Student: The target is protein mmf1 from Dothideomycetes, possibly just one domain of it: MIEGTVQDRTKQILQNLASVLEAAGSDMSRVIKVNIFLTDMGDFGAMNEVYDTFFTAPKPARTCVAVKSLPLGTDVEIECIASTDSPKL

The starting minibinder is: GSSRRLIRDRASQANRPSPGDPEFEVFEDSDLNEEYQRLFERILDRLLRQLGGPESIRSRKRYDPESDRLIIRFEFRMENGIESLFRIEFLPIN

Modelled complex:
Amino acid sequence: MIEGTVQDRTKQILQNLASVLEAAGSDMSRVIKVNIFLTDMGDFGAMNEVYDTFFTAPKPARTCVAVKSLPLGTDVEIECIASTDSPKL
Amino acid sequence: GSSRRLIRDRASQANRPSPGDPEFEVFEDSDLNEEYQRLFERILDRLLRQLGGPESIRSRKRYDPESDRLIIRFEFRMENGIESLFRIEFLPIN
Repeated sequence: MIEGTVQDRTKQILQNLASVLEAAGSDMSRVIKVNIFLTDMGDFGAMNEVYDTFFTAPKPARTCVAVKSLPLGTDVEIECIASTDSPKL
Repeated sequence: GSSRRLIRDRASQANRPSPGDPEFEVFEDSDLNEEYQRLFERILDRLLRQLGGPESIRSRKRYDPESDRLIIRFEFRMENGIESLFRIEFLPIN
């Protein structure tokens, strides 16, 4: 059973990505590419409404496509490519 | 939060692809060098501290020598039922 809306999931994902980036010596401004996978392209507007609050200009390149299904029975998955300062000691 | 041992055990055990998960099926876990392993552990610890102990977590980590990328994928289910599926790839700056 899936709780919440695609907006709720998009927000949680992007908050988690921001935390991962920070822990890795990076941040949202260093994201180069974002790929978004939706199980229903009809959710694009709702997803994008949240997405736009996490990225300011200049925004990373983005691809959004529909897929048949995603793990956990969810309706959205987001991946990104980012640069990081090497964690060399 | 969750114990560090439990977290690492789950991350190391989260390797079986499931039906209907094409990205998981093509994403094989691999050994990381010490630097990248420590980075992965720092990332996982940060997520678990912030999230307060998710109901379930799966992760895969891989270094791709052809693209020189560290690739990490997470599947979270929060106690409130909100799922968080994401993947991140890091490019070294050097």

Tutor: All structures and binding outcomes here are computed, and none has been tested experimentally.

Student: What's the verdict on binder mutations I88->Y and E89->R? I88 packs against target L17, V20, L21 and C80. E89 pairs its backbone with target C80 and A82, touches I81 and sits near the like-charged E79.

Tutor: Very unfavorable: predicted binding is far weaker, with no reliable pose. Arginine should suit an acidic neighbor, so I suspect tyrosine is too large and polar for that hydrophobic patch, though the pair doesn't isolate it.

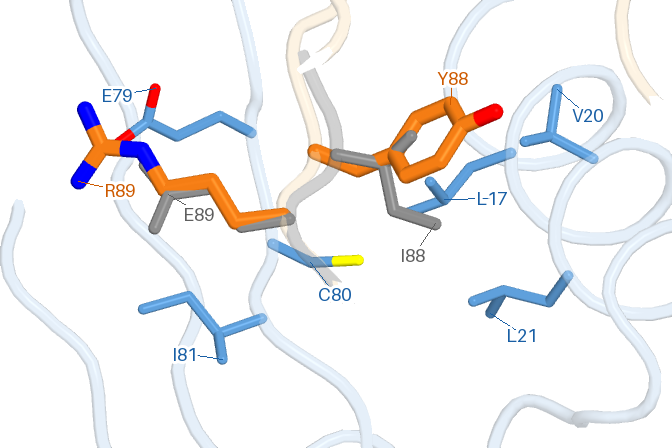
I88->Y and E89->R near target L17, V20, L21 and E79, with old side chains gray, new ones orange and target residues blue. Here and below, any dashes link polar atoms that lie close in one sampled model; a bond that most other predictions lack is treated as absent in the text.

Student: Does L91->I improve or worsen binding? L91 touches target I32 and I81 and forms backbone hydrogen bonds with A82 and T84.

Tutor: Neither; it looks neutral in the prediction, so leucine stays. Isoleucine loses target I32 but retains the rest, suggesting that this one contact matters little.

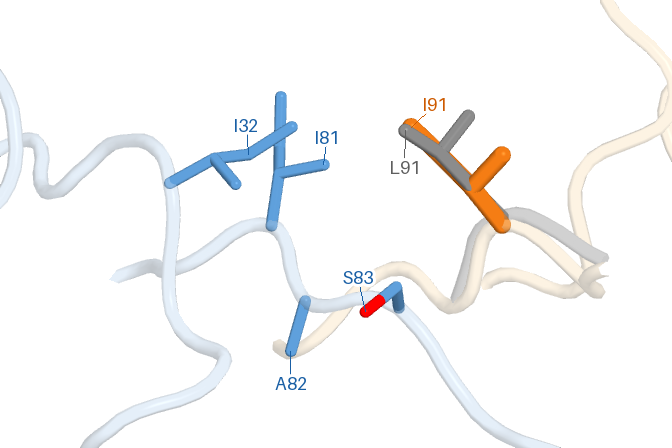
L91->I beside target I32, I81 and A82.

Student: Should D21->S with E23->R keep, gain or lose binding? D21 grazes target P71, and E23 lies near the like-charged target E77.

Tutor: It is likely to keep it, and we retain the starting design. Neither new loop residue holds a lasting contact, so the charge repulsion probably costs little.

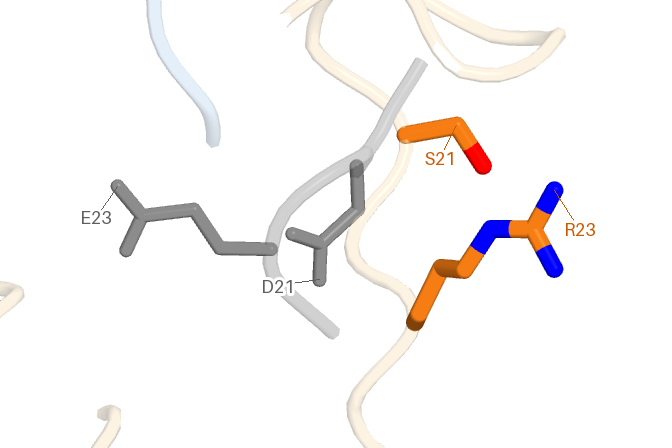
D21->S and E23->R, with the old binder overlaid on the new pose and no target residue close enough to draw.

Student: How does binding shift with L39->I and E75->D? L39 rests on target A24 and P87, while E75 only brushes target P71 and L72.

Tutor: Predicted binding shifts downward, and the pose becomes uncertain. Isoleucine branches closer to the backbone and may fit this helix position less well, but the shorter aspartate could also contribute.

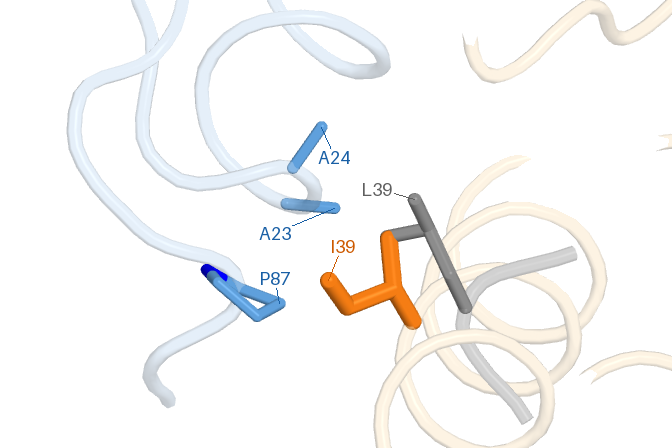
L39->I near target A23, A24 and P87.

Student: Do F90->N and L91->V impair binding? F90 lies against target V20, A24 and T84, and L91 against target I32 and I81.

Tutor: Yes, modelled binding is impaired, and no dependable pose emerges. Both side chains shrink, and replacing an aromatic ring with a polar amide plausibly leaves hydrophobic surface uncovered.

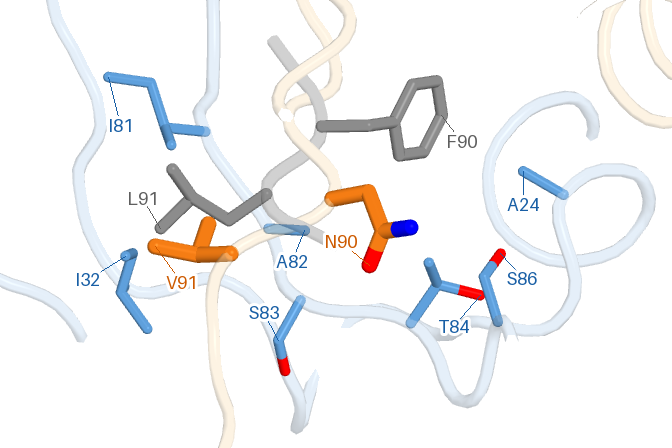
F90->N and L91->V near target A24, I32, I81 and T84.

Student: What's the verdict on L47->Q with I88->W? L47 contacts target N16 and V20, and I88 sits among target L17, V20, L21 and C80.

Tutor: Strongly unfavorable: computed binding is much weaker, without a trustworthy pose. A large aromatic at binder position 88 again accompanies a large loss, which suggests crowding. Making position 47 polar may add to it.

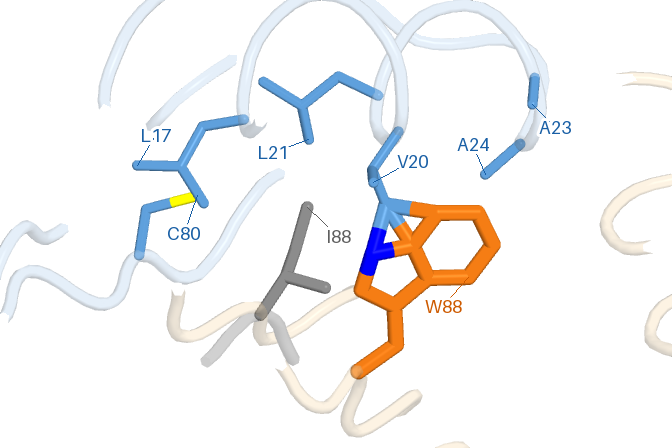
I88->W among target L17, V20, L21 and C80.

Student: Do G81->E and L85->E improve or worsen binding? G81 skims target E3. L85 packs against target P71, T74 and E77 and pairs its backbone with I78.

Tutor: They worsen predicted binding and leave the pose unresolved. Each puts a negative charge near a target glutamate, so repulsion is plausible, as is lost leucine packing.

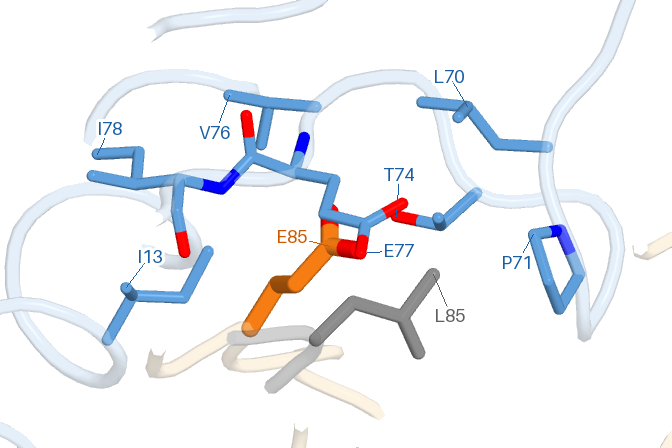
L85->E overlaid on the earlier design's pose, near target P71, T74, E77 and I78.

Student: Should S84->P with I93->T keep, gain or lose binding? S84 hydrogen-bonds to target N16, and I93 touches target S83, T84 and D85.

Tutor: It is expected to lose binding, with no convincing pose. Proline lacks serine's hydroxyl and may distort the strand, while threonine offers less nonpolar surface. Either could be responsible.

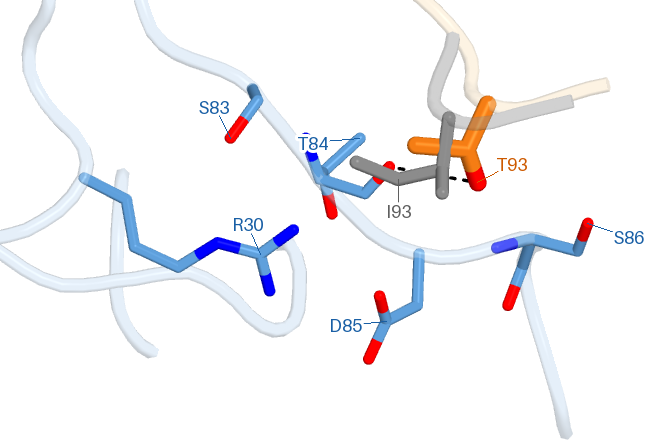
I93->T near target S83, T84 and D85.

Student: How does binding shift with E23->W, replacing that glutamate near target E77?

Tutor: It doesn't shift appreciably in the prediction, so the mutation isn't kept. Like arginine, tryptophan finds no persistent contact, suggesting this loop position contributes little.

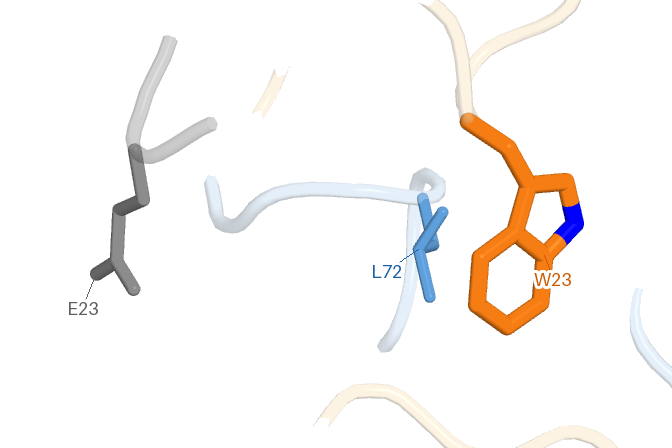
E23->W near target L72, with the old binder overlaid on the new pose.

Student: Does E35->P impair binding? E35 leans on target K88 and hydrogen-bonds to its backbone.

Tutor: No, it improves predicted binding, making this candidate the best design so far. Proline packs against target P87, K88 and L89, and binder E89 no longer sits close to target E79. The compact ring probably suits the target's tail better than a flexible, charged side chain.

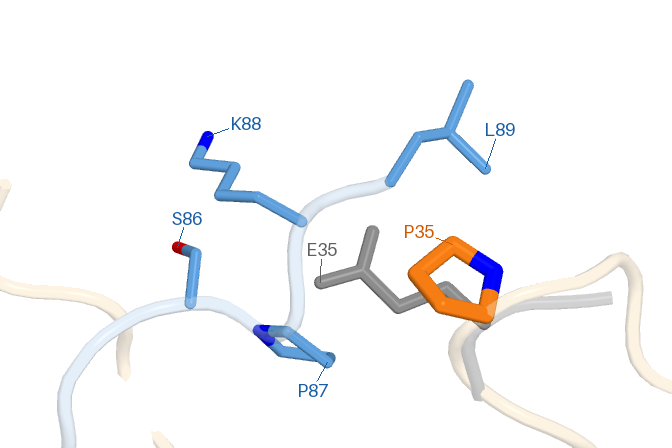
E35->P beside target P87, K88 and L89.

Student: With P35 in place, what's the verdict on R42->M and L85->M? R42 hydrogen-bonds to the backbone of target A23, and L85 meets target P71, T74 and E77.

Tutor: Very unfavorable: modelled binding drops sharply, and the pose is unreliable. Methionine cannot supply arginine's hydrogen bond and may fill leucine's space less snugly, but their effects can't be separated.

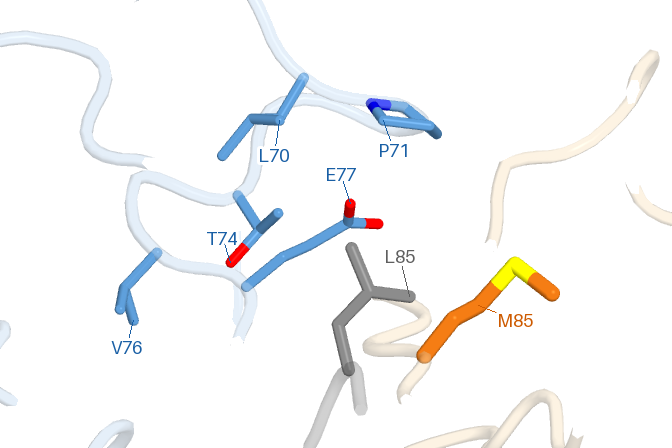
L85->M near target L70, P71, T74 and E77.

Student: Do D21->N and R73->K improve or worsen binding? D21 hardly reaches target P71, while R73 forms a salt bridge with target E77.

Tutor: They worsen it in the prediction. Neither replacement holds a contact. Binder F76 picks up target N16, but binder S84 loses its hydrogen bond there and binder I82 leaves target Q12. Lysine may lack the reach to maintain the salt bridge, despite keeping the charge.

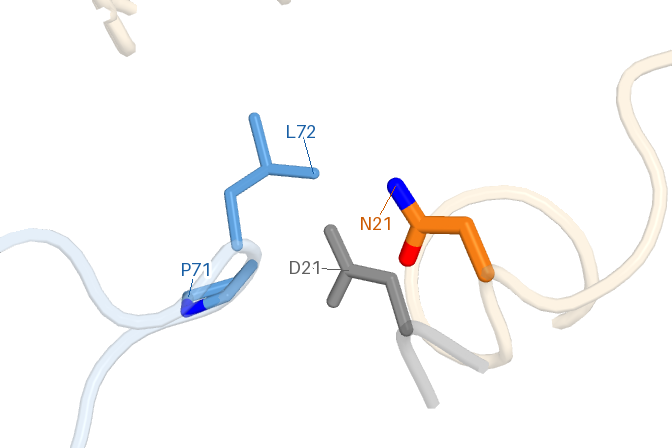
D21->N near target P71 and L72.

Student: Should F74->L with L91->W keep, gain or lose binding? F74 just brushes target V20. L91 now touches target I81, with backbone bonds to A82 and T84.

Tutor: It is predicted to lose a great deal, and no pose is credible. The broad tryptophan ring might crowd the paired strands, or losing phenylalanine might unsettle the binder's core.

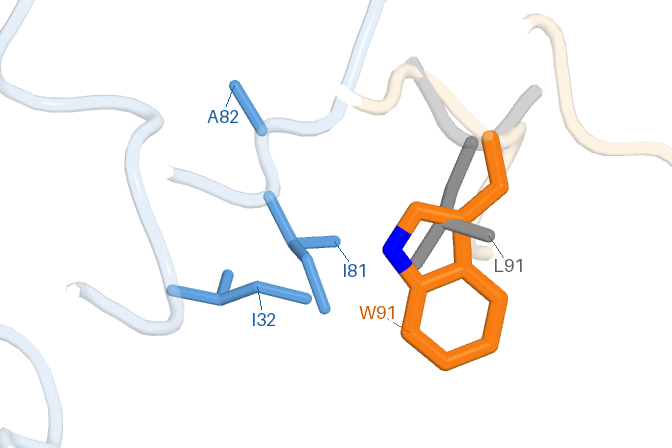
L91->W near target I32, I81 and A82.

Student: How does binding shift with L47->K and R77->S? L47 covers target N16 and V20, and R77 grazes target L72.

Tutor: Computed binding shifts downward. Lysine still touches target V20 and hydrogen-bonds to N16, while serine makes no stable contact. Binder F74 and F76 gain packing, but binder R73 loses its salt bridge and binder I93 its backbone bond to target T84. Lysine may fit this partly hydrophobic spot less well than leucine.

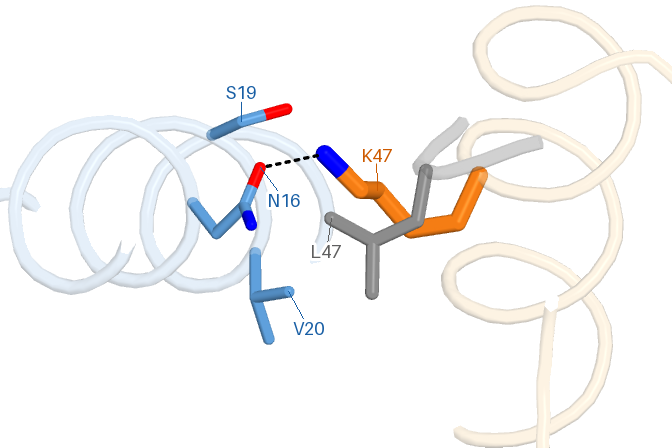
L47->K beside target N16, S19 and V20.

Student: Do P92->F and I93->L impair binding? P92 touches target S86, and I93 touches target S83 and bonds to the T84 backbone.

Tutor: No, predicted binding improves, and both join P35 in the best design so far. F92 spreads across target T84, S86 and P87, while L93 retains the old contacts and adds a backbone bond to S86. Binder R38 also bonds to the backbone of target K88, though binder I43 and F90 lose some packing. Together, the mutations seem to extend the strand pairing and cover more of the tail.

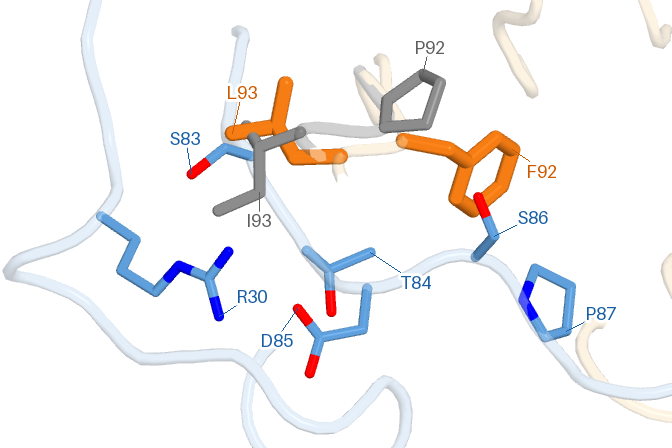
P92->F and I93->L along target S83, T84, S86 and P87.

Student: What's the verdict on E83->P with R87->A? E83 touches target L72. R87 packs on and forms a salt bridge with target E79, and pairs its backbone with I78 and C80.

Tutor: Favorable: predicted binding is stronger, so both are carried forward. P83 nestles against target R9, L72 and T74. A87 gives up the salt bridge but retains the packing and backbone bonds. Binder E75, R77 and L85 gain contacts along the target loop from L70 to L72, while binder I82 and F90 shed some elsewhere. A closer fit to that loop may outweigh the lost charge pair.

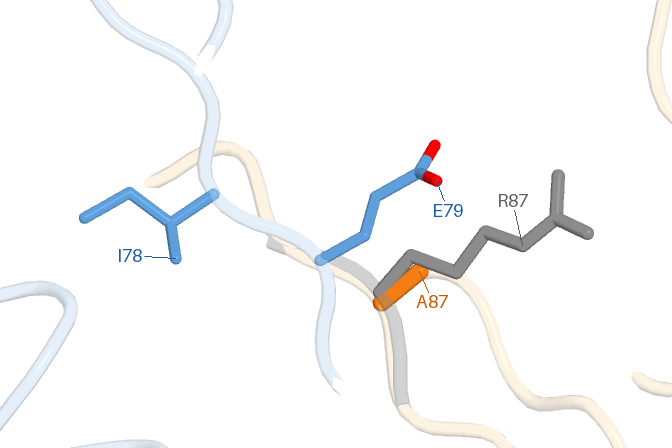
R87->A beside target I78 and E79.

Student: Do P35->Q and P83->N improve or worsen binding? P35 contacts target P87, K88 and L89, and P83 contacts target R9, L72 and T74.

Tutor: They worsen modelled binding, so the prolines stay. Q35 retains only target P87 and N83 only target L72. Among other rearrangements, binder R77 loses its bond to the target L72 backbone. The rigid rings probably fit these surfaces better than polar amides do.

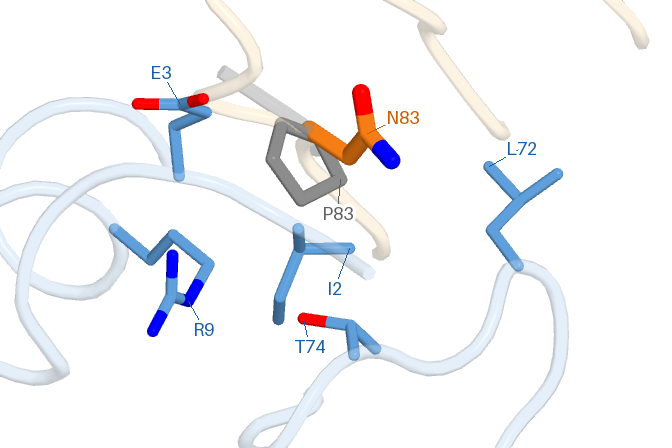
P83->N near target R9, L72 and T74.

Student: Should E79->A with L91->R keep, gain or lose binding? The binder's own E79 has no lasting target contact. L91 touches target I81, with backbone bonds to A82 and T84.

Tutor: It is likely to gain binding, and this candidate becomes the best design so far. A79 makes no contact either, and R91 preserves leucine's. Binder Y36 gains target K88, while binder P35 loses target L89 and binder I88 loses target L21. These contacts don't explain the gain. A more positive binder might suit the target's nearby acidic residues, but that is conjecture.

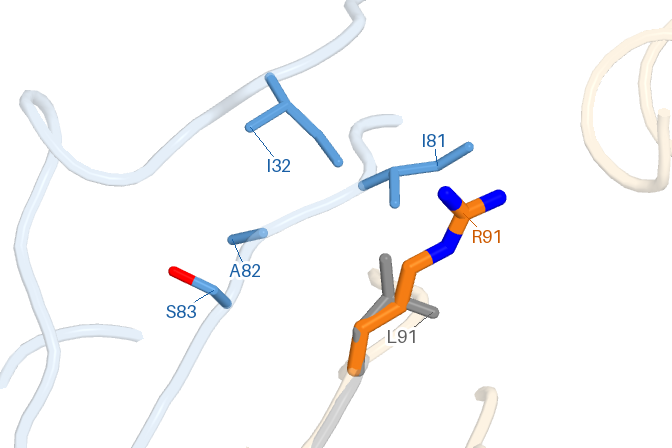
L91->R near target I32, I81, A82 and S83.

Student: How does binding shift with R10->K and L47->M? R10 makes no sustained contact, and L47 sits on target N16 and V20.

Tutor: Predicted binding shifts downward, so neither is kept. K10 stays off the target, and M47 touches what leucine did. Binder F86 gains target V20, while binder Y36 loses target K88. The cause is unclear, though leucine's branched shape may fit better.

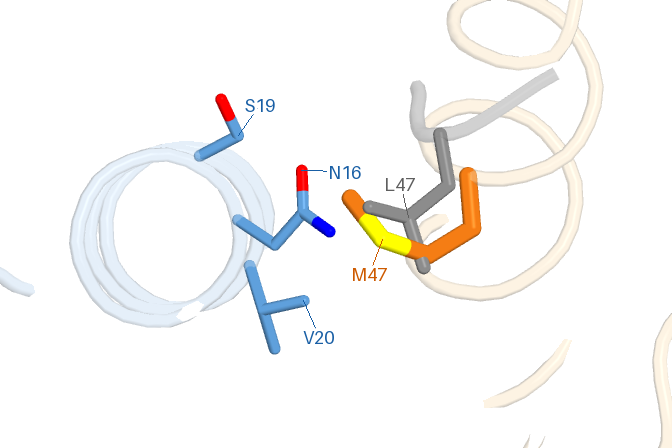
L47->M beside target N16, S19 and V20.

Student: Which design is best overall?

Tutor: The one carrying E35->P, E79->A, E83->P, R87->A, L91->R, P92->F and I93->L. It has a confidently modelled interface and is predicted to bind far better than the start: GSSRRLIRDRASQANRPSPGDPEFEVFEDSDLNEPYQRLFERILDRLLRQLGGPESIRSRKRYDPESDRLIIRFEFRMANGIPSLFAIEFRFLN

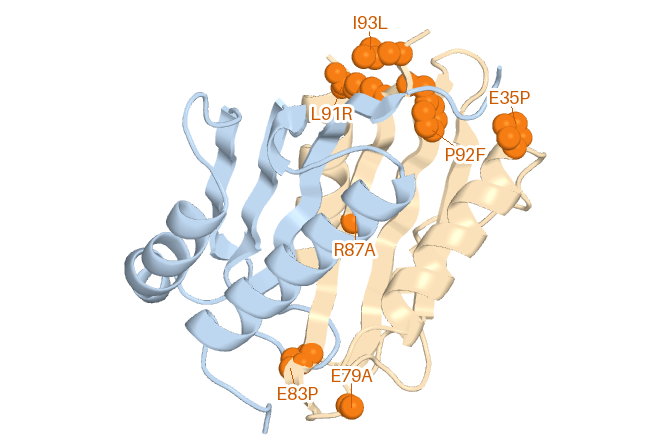
The whole final complex, with the target pale blue, the binder pale orange and side chains that differ from the start as orange spheres.

Student: What does this target want from a binder?

Tutor: The predictions favor a strand, binder positions 85 to 93, that pairs its backbone with target I78, C80, A82, T84 and S86. Position 87 can be small, and position 91 accepts leucine, isoleucine or arginine, so backbone bonding seems to matter most there.

They also favor well-fitted hydrophobic side chains: binder L39, I43, L47, F86, I88 and F90 against the target helix from I13 to A24, L85 and P83 against the loop around target L72, and P35 and F92 against the tail around target P87. Polar links surround this packing: binder R42 to the target A23 backbone, binder S84 to target N16, and binder R46 and R73 to target glutamates.

They argue against large aromatics at binder positions 88 and 91, glutamate at 85, a small polar residue at 90, and even conservative swaps at L39, L47, R73 and L85. Those warnings all come from paired mutations, so the blame on any single position remains an inference.